Q: What surface does this minibinder cover on its target, the C-terminal all-beta domain of an Algoriphagus alpha-amylase/branching enzyme domain-containing protein?

A: Mostly a face of strands rich in aromatic side chains, bordered by loops and a short helix. The binder lays its second and fourth helices across it. Every structure and binding effect described here is predicted by computation, not measured.

Q: The target sequence is: MGEYMELHSFNRSQNPAYTNKAFAFARWDESQKLIVVTNFDEFQSVKTTLKLSPELLKAWNLKAGEREIKEVMFGKKKTTLRVTDTGAEIDLDFGPWESAVFEVR

The starting binder, our first incumbent, is: SVEERAEELFERFKDDKSFVGFIRKLQLIASALGKPLVFTEESVDLLEQIAESDDDDFEELLQKLMSSIFS

Modelled complex:
């Protein structure tokens, strides 16, 4: 059984661009790191960012820099993960009801 | 049983397109993660509250539900 961490609370408190209809969580184990994101708005697209919490950054020990990450389950969506010494964020651009499972390497 | 409660809830709201769409989305996410969607007393209670709630309560209920199902 892998690890779980929701990212919604951190983004609602710390990220003014985050919307209340998006929901994101992380799942991982020794071999794979996933970010699961869903737009639960049935009518509106959402274009925003997702910040990775400090607890997640510590657990994943991500290398600084920018990289493209890709959706692995539902389609061919891709986005940019930006990592600095102080934080990380992922660009989100989702249509109504759209979900993605991004793999982070 | 919890399964019977879930079935009764889904039958009660079967004509609510938003709720049916929400349930279908949860099933797709669970399937994509290779994890069966298993209902507990807690998750069925939260689903019932979501089905009956307005937009003001949805965010809080959603957070609790997702943690209950996917943690």

Each variant changes the incumbent, the best binder so far. What does p.Phe70Met do?

A: Binder Phe70, in helix 4, rests on target Tyr4 and Phe25, and its backbone hydrogen-bonds to Arg27. The substitution is predicted to be tolerated, with no real change, so the incumbent stays. Methionine keeps these contacts, suggesting that a long nonpolar chain can replace the ring.

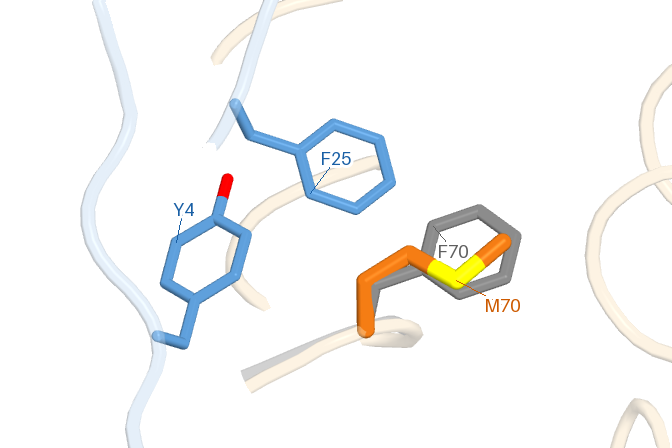
The p.Phe70Met site with target Tyr4 and Phe25, showing the old side chain in gray, the new in orange and target residues in blue. In every panel, a dashed line is a polar contact in that particular model; the text goes by what most predictions agree on, which may be fewer bonds.

Q: And p.Phe22Trp, in helix 2?

A: Phe22 lies against target Phe40 and Trp97. The result is a predicted loss. Tryptophan touches only Phe40, and binder Lys25 and Ile29 leave target Thr38, so the larger ring may displace its helix.

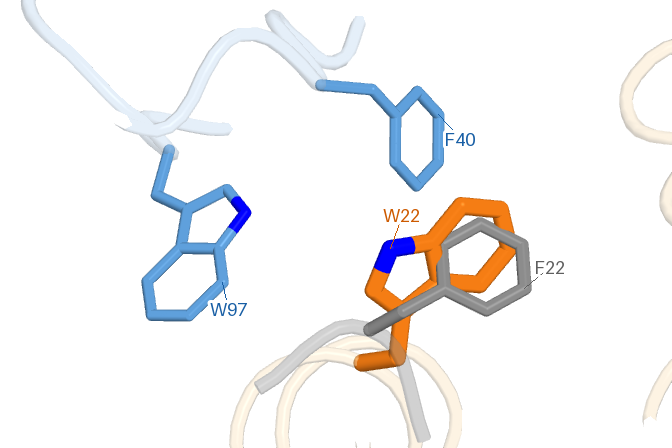
Substitution p.Phe22Trp beside target Phe40 and Trp97.

Q: What about p.Leu62Phe?

A: Leu62, in helix 4, nestles against target Phe23 and Phe40. Phenylalanine is predicted to be severely damaging. No reliable bound arrangement emerges, perhaps because the space among those rings suits leucine's size and shape.

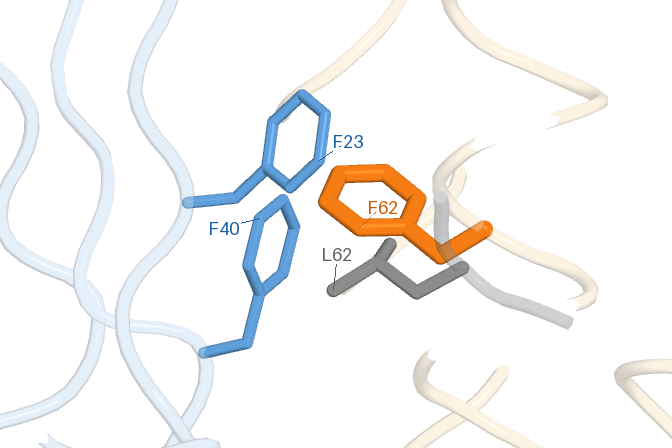
Substitution p.Leu62Phe with target Phe23 and Phe40.

Q: How does p.Lys35Val fare?

A: Lys35, in a binder loop, holds its positive charge near target Arg27, also positive. The variant gives a predicted gain and becomes the incumbent. Valine only grazes Arg27, so the benefit probably comes from relieving repulsion. Elsewhere, binder Leu33 reaches target Val101, while Leu26 and Met66 slip off target Phe40.

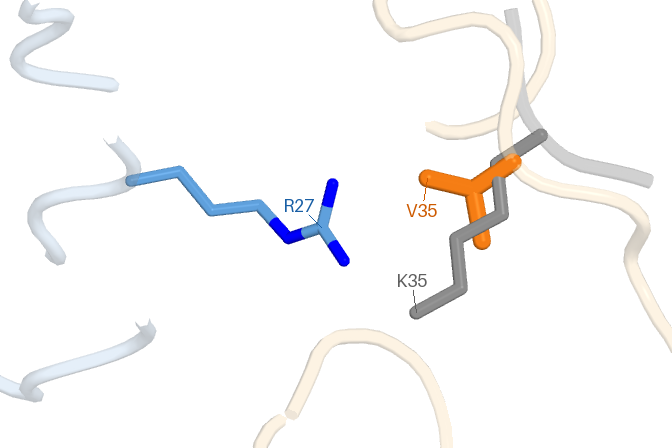
Substitution p.Lys35Val near target Arg27.

Q: What happens with p.Lys25Gln?

A: Binder Lys25, in helix 2, lies along target Thr38, Phe40 and Trp97, hydrogen-bonding to Ser99 and the Trp97 backbone. Glutamine is predicted to be tolerated, without advantage, and is not adopted. It loses Thr38 but retains the hydrogen bonds, so the charge seems dispensable.

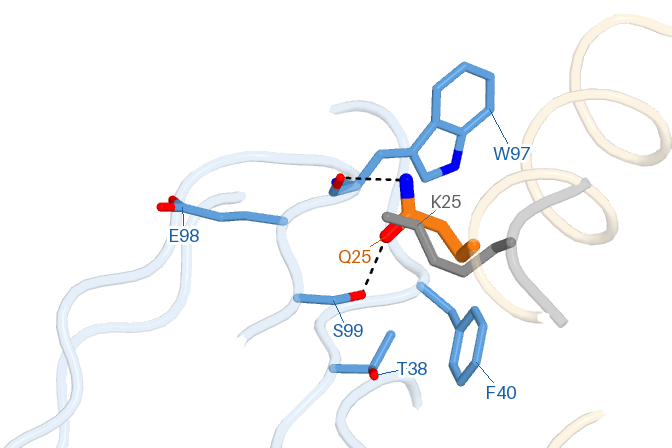
Substitution p.Lys25Gln among target Thr38, Phe40, Trp97, Glu98 and Ser99.

Q: And p.Leu26Phe, next door?

A: In this incumbent Leu26 has no consistent contact with the target. The substitution is predicted to be damaging. Phenylalanine finds no partner either, and binder Met66 trades target Phe25 for Phe40; the contacts offer no clear explanation.

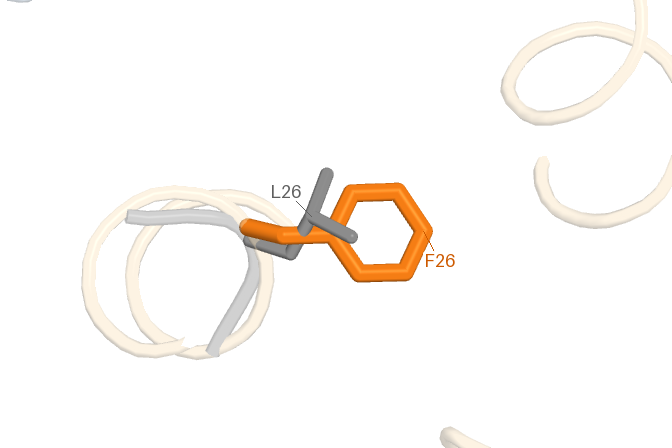
Substitution p.Leu26Phe, with no target residue close enough to draw.

Q: What about p.Ile29Tyr together with p.Ala32Leu?

A: Both sit in helix 2, Ile29 against target Thr38 and Ala32 against Met73 and Phe74. The pair brings a large predicted loss. Tyrosine touches target Phe25, Val36 and Thr38, hydrogen-bonding to the last, while leucine keeps only Met73. Binder Leu33 loses target Val36 and Val101. The added bulk may prop the helix away, though neither substitution can be blamed individually.

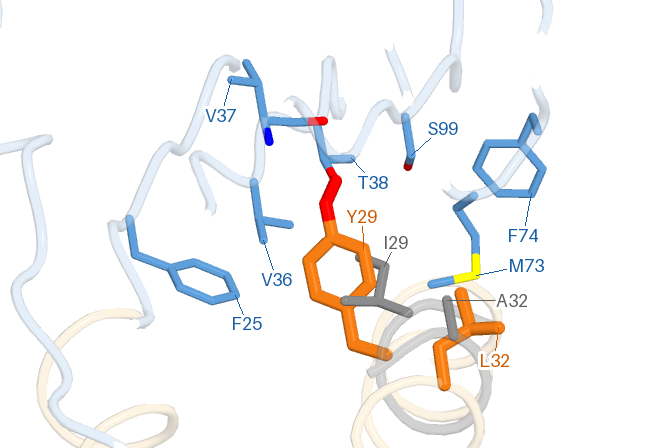
Substitutions p.Ile29Tyr and p.Ala32Leu with target Phe25, Val36, Thr38, Met73 and Phe74.

Q: What does p.Leu62Ser do?

A: It replaces the leucine that meets target Phe23 and Phe40, and the predicted loss is large. Serine makes no lasting target contact. Since phenylalanine also fares badly, the site appears to need a nonpolar side chain of just the right size.

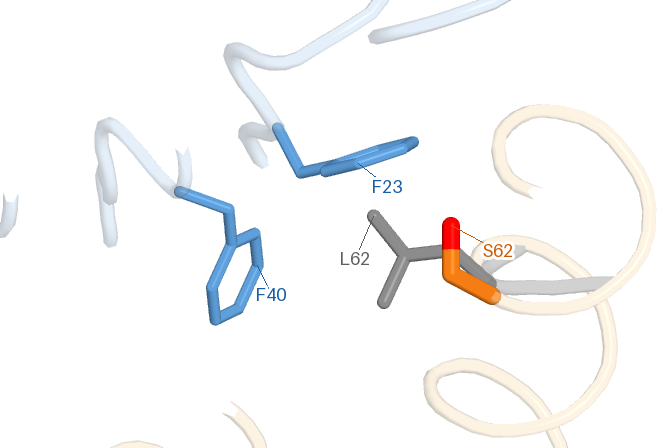
Substitution p.Leu62Ser beside target Phe23 and Phe40.

Q: And p.Ala32Ile combined with p.Met66Gln?

A: Ala32 touches target Met73 and Phe74, while Met66, in helix 4, lies on target Phe23 and Phe25. The combination is predicted to be highly damaging, and the binder's placement becomes uncertain. Crowding at 32 or a polar amide against the aromatic rings could be responsible.

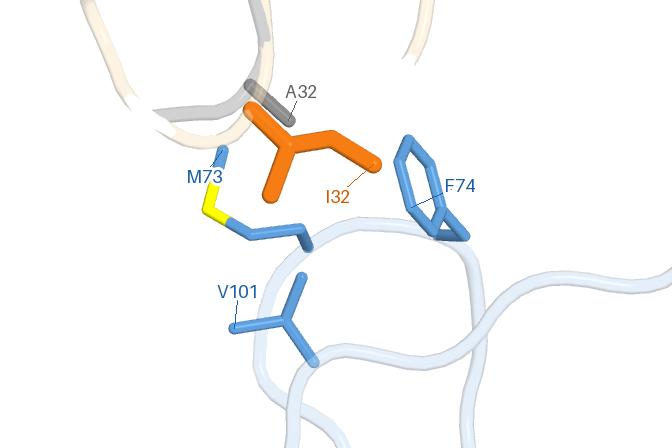
Substitution p.Ala32Ile, with the variant overlaid on the earlier design's pose, near target Met73, Phe74 and Val101.

Q: How about p.Leu62Thr with p.Phe70Ala?

A: Leu62 covers target Phe23 and Phe40; Phe70 covers Tyr4 and Phe25. A large predicted loss follows, with no trustworthy model of the complex. Both substitutions strip nonpolar surface from helix 4, a plausible cause, but their shares cannot be separated.

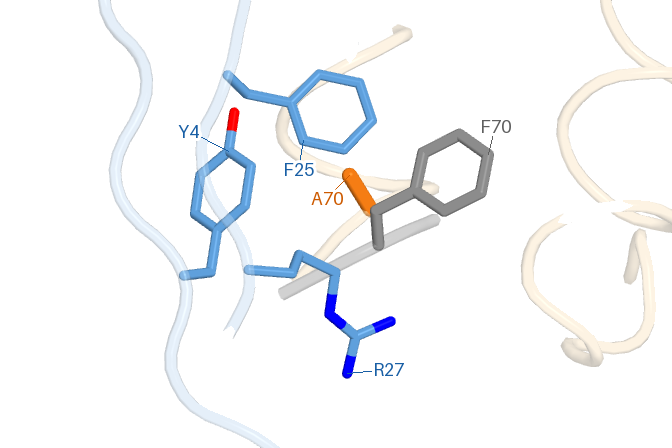
Substitution p.Phe70Ala with target Tyr4, Phe25 and Arg27.

Q: What of p.Ala32Ile paired with p.Phe70Tyr?

A: Ala32 starts against target Met73 and Phe74, and Phe70 against Tyr4 and Phe25. This variant is predicted to be severely damaging. Isoleucine exchanges Phe74 for Val101; tyrosine loses Tyr4 but keeps Phe25 and the backbone bond to Arg27. Helix 2 also sheds contacts with target Val36, Thr38 and Trp97. That hints at crowding by isoleucine, although the new hydroxyl may matter too.

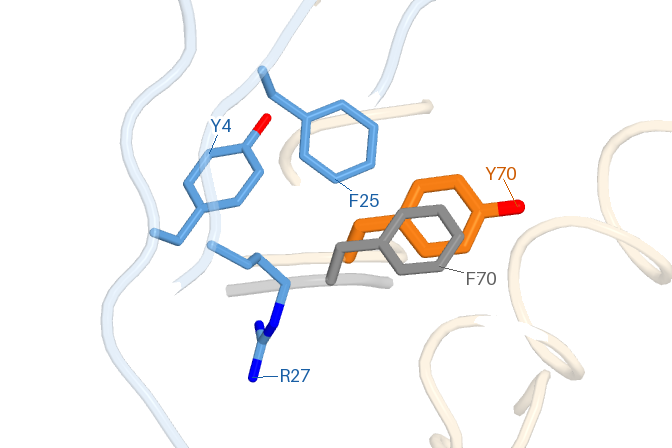
Substitution p.Phe70Tyr beside target Tyr4, Phe25 and Arg27.

Q: And p.Ile29Phe by itself?

A: Ile29 leans on target Thr38. The substitution produces a large predicted loss. The ring reaches target Val36, Thr38 and Ser99, but binder Ala32 loses target Phe74 and Leu33 loses Val101. As in the tyrosine variant, a ring here seems to gain contacts at its neighbors' expense.

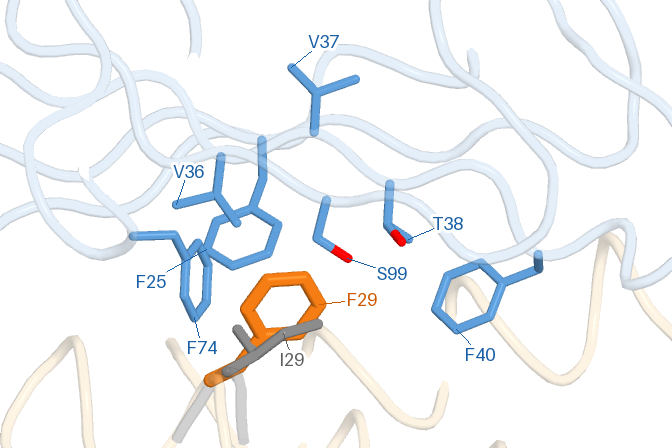
Substitution p.Ile29Phe among target Phe25, Val36, Thr38 and Ser99.

Q: What happens with p.Phe70Val?

A: Phe70 spans target Tyr4 and Phe25, with its backbone bonded to Arg27. Valine is predicted to be highly damaging. Only the Tyr4 contact survives. Given that methionine is tolerated, reach probably matters more than aromaticity, and valine's branched shape also suits helices less well.

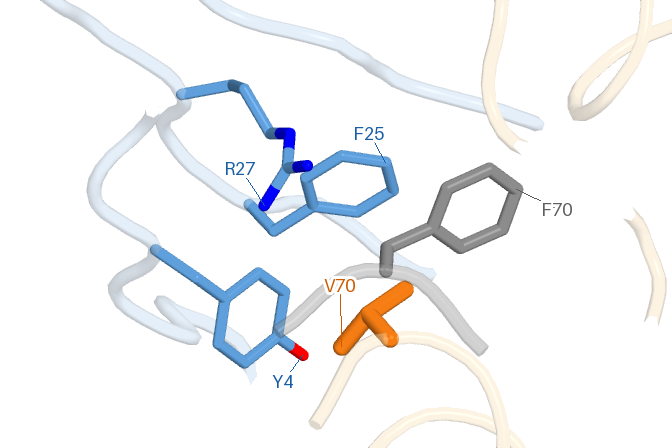
Substitution p.Phe70Val with target Tyr4, Phe25 and Arg27.

Q: What about p.Glu59Asn?

A: Glu59, in helix 4, touches target His8, Arg12 and Asn20, forming a hydrogen bond to His8 and a salt bridge to Arg12. Here there is a predicted loss. Asparagine keeps the packing and hydrogen bond but, being neutral, cannot form the salt bridge, the likely cost. Binder Gln63 also loses its bonds to target Glu6 and Ser9.

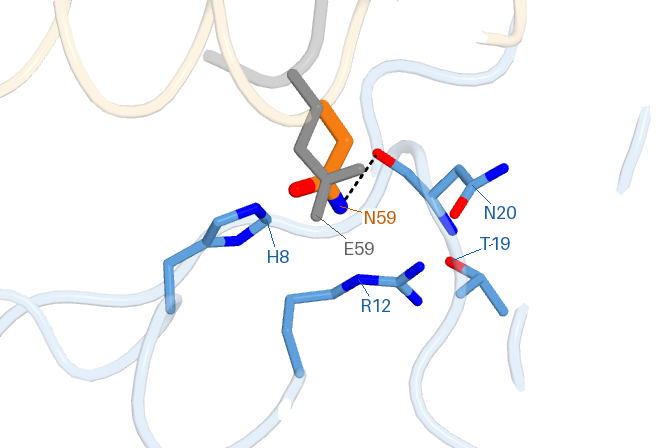
Substitution p.Glu59Asn near target His8, Arg12 and Asn20.

Q: And p.Met66Val?

A: Met66 sits on target Phe23 and Phe25. The change is predicted to be damaging. Valine touches the same rings, so the contacts alone do not account for it; the shorter side chain may fill the space less completely.

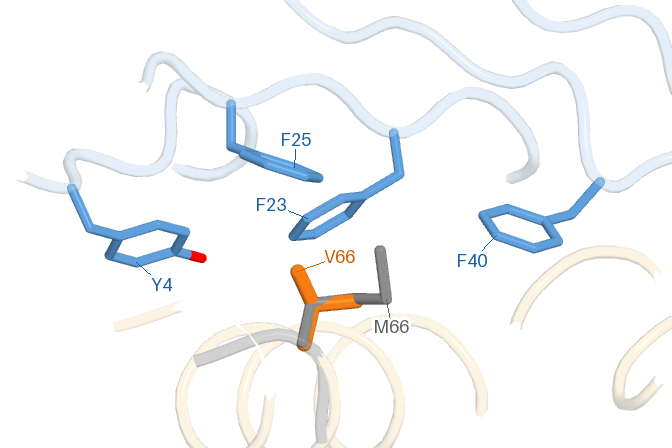
Substitution p.Met66Val with target Tyr4, Phe23, Phe25 and Phe40.

Q: How does p.Gln63Val fare?

A: Gln63, in helix 4, hydrogen-bonds to target Glu6 and Ser9 and lies against Glu6 and Phe23. Valine is predicted to be advantageous, making this the new incumbent. It gives up the hydrogen bonds and fits against Glu6, His8 and Phe23. Exposed hydrogen bonds compete with water, so compact nonpolar packing may be worth more here.

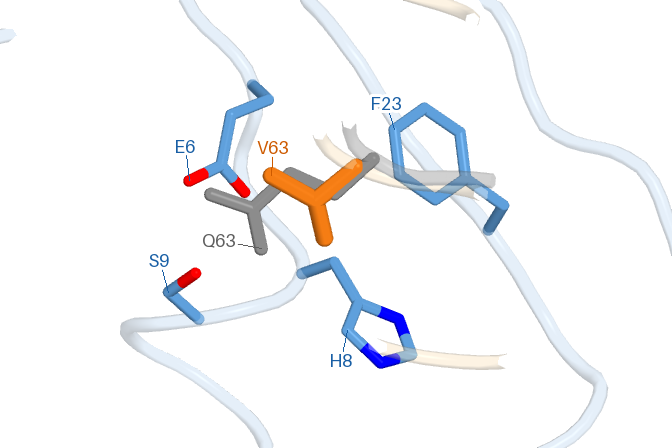
Substitution p.Gln63Val among target Glu6, His8, Ser9 and Phe23.

Q: What does p.Leu26Phe do in this background?

A: Leu26 now touches target Phe40. The predicted loss is large. Phenylalanine gives up that contact and forms no stable replacement. Its poor showing in both backgrounds might reflect disturbed packing within the binder.

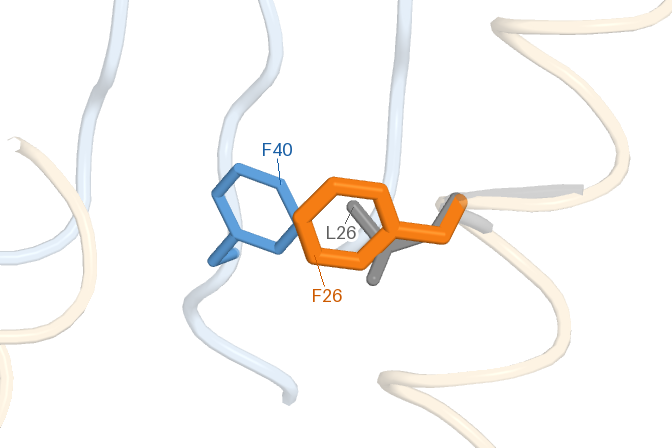
Substitution p.Leu26Phe near target Phe40.

Q: And p.Phe22Tyr together with p.Lys25Gln?

A: Phe22 currently touches target Phe40. Lys25 lies along target Thr38, Phe40 and Trp97, bonding to Ser99 and the Trp97 backbone. Together they yield a predicted gain, and both are carried forward. Tyrosine contacts Phe40 and Trp97, while glutamine keeps lysine's hydrogen bonds and adds another to Thr38, though binder Ser18 loses its bond to target Glu42. Helix 2 may sit more snugly. Glutamine alone was neutral in an earlier background, but tyrosine is untested alone, so the credit belongs to the pair.

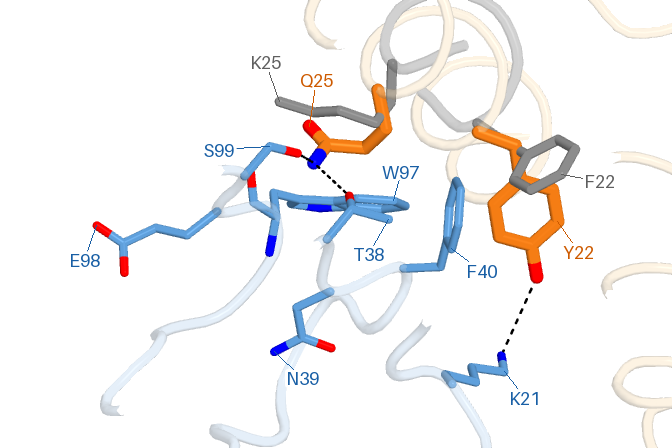
Substitutions p.Phe22Tyr and p.Lys25Gln with target Thr38, Phe40, Trp97 and Ser99.

Q: What about p.Val2Ala?

A: Val2, in helix 1, makes no regular contact with the target. Alanine is predicted to be tolerated, with essentially no effect, and the incumbent stands. It makes no such contact either, which presumably explains the indifference.

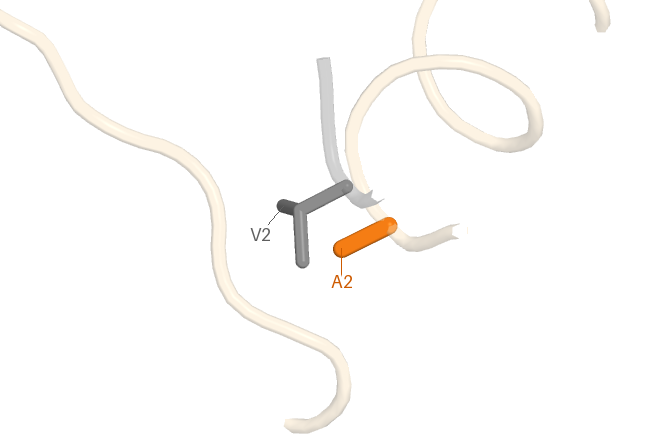
Substitution p.Val2Ala, with no target residue near enough to show.

Q: Which design is best overall?

A: The one carrying p.Phe22Tyr, p.Lys25Gln, p.Lys35Val and p.Gln63Val. It shows a large predicted gain over the start, and its interface is modelled with confidence.

Its sequence is: SVEERAEELFERFKDDKSFVGYIRQLQLIASALGVPLVFTEESVDLLEQIAESDDDDFEELLVKLMSSIFS

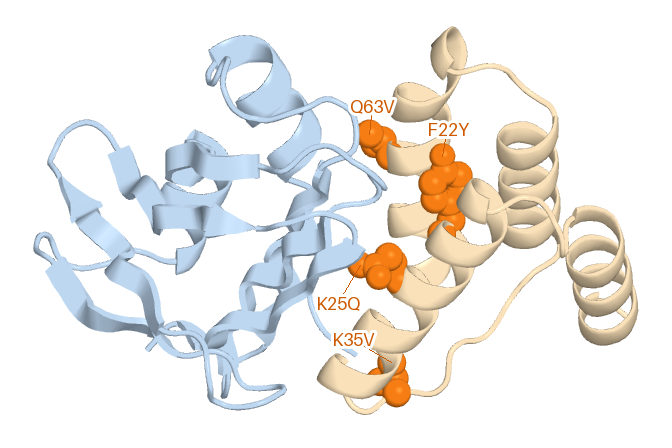
The whole final complex, with the target pale blue, the binder pale orange and side chains that differ from the start as orange spheres.

Q: So what does this target want from a binder?

A: The predictions favor well-fitted nonpolar side chains over target Tyr4, Phe23, Phe25 and Phe40. On binder helix 4, that means leucine at 62, methionine at 66, phenylalanine or methionine at 70, and valine at 63, with Phe58 also covering target Phe40. Glutamate at 59 supplies a negative partner for target Arg12.

On helix 2, they favor tyrosine at 22 paired with glutamine at 25, which packs on target Phe40 and Trp97 and hydrogen-bonds to Thr38, Ser99 and the Trp97 backbone. Isoleucine suits 29, and alanine is the safest choice at 32, although larger residues there appear only in combinations.

They disfavor a positive charge at binder position 35 near target Arg27, tryptophan at 22, aromatic rings at 26, 29 or 62, short side chains at 62, 66 or 70, and losing the charge at 59.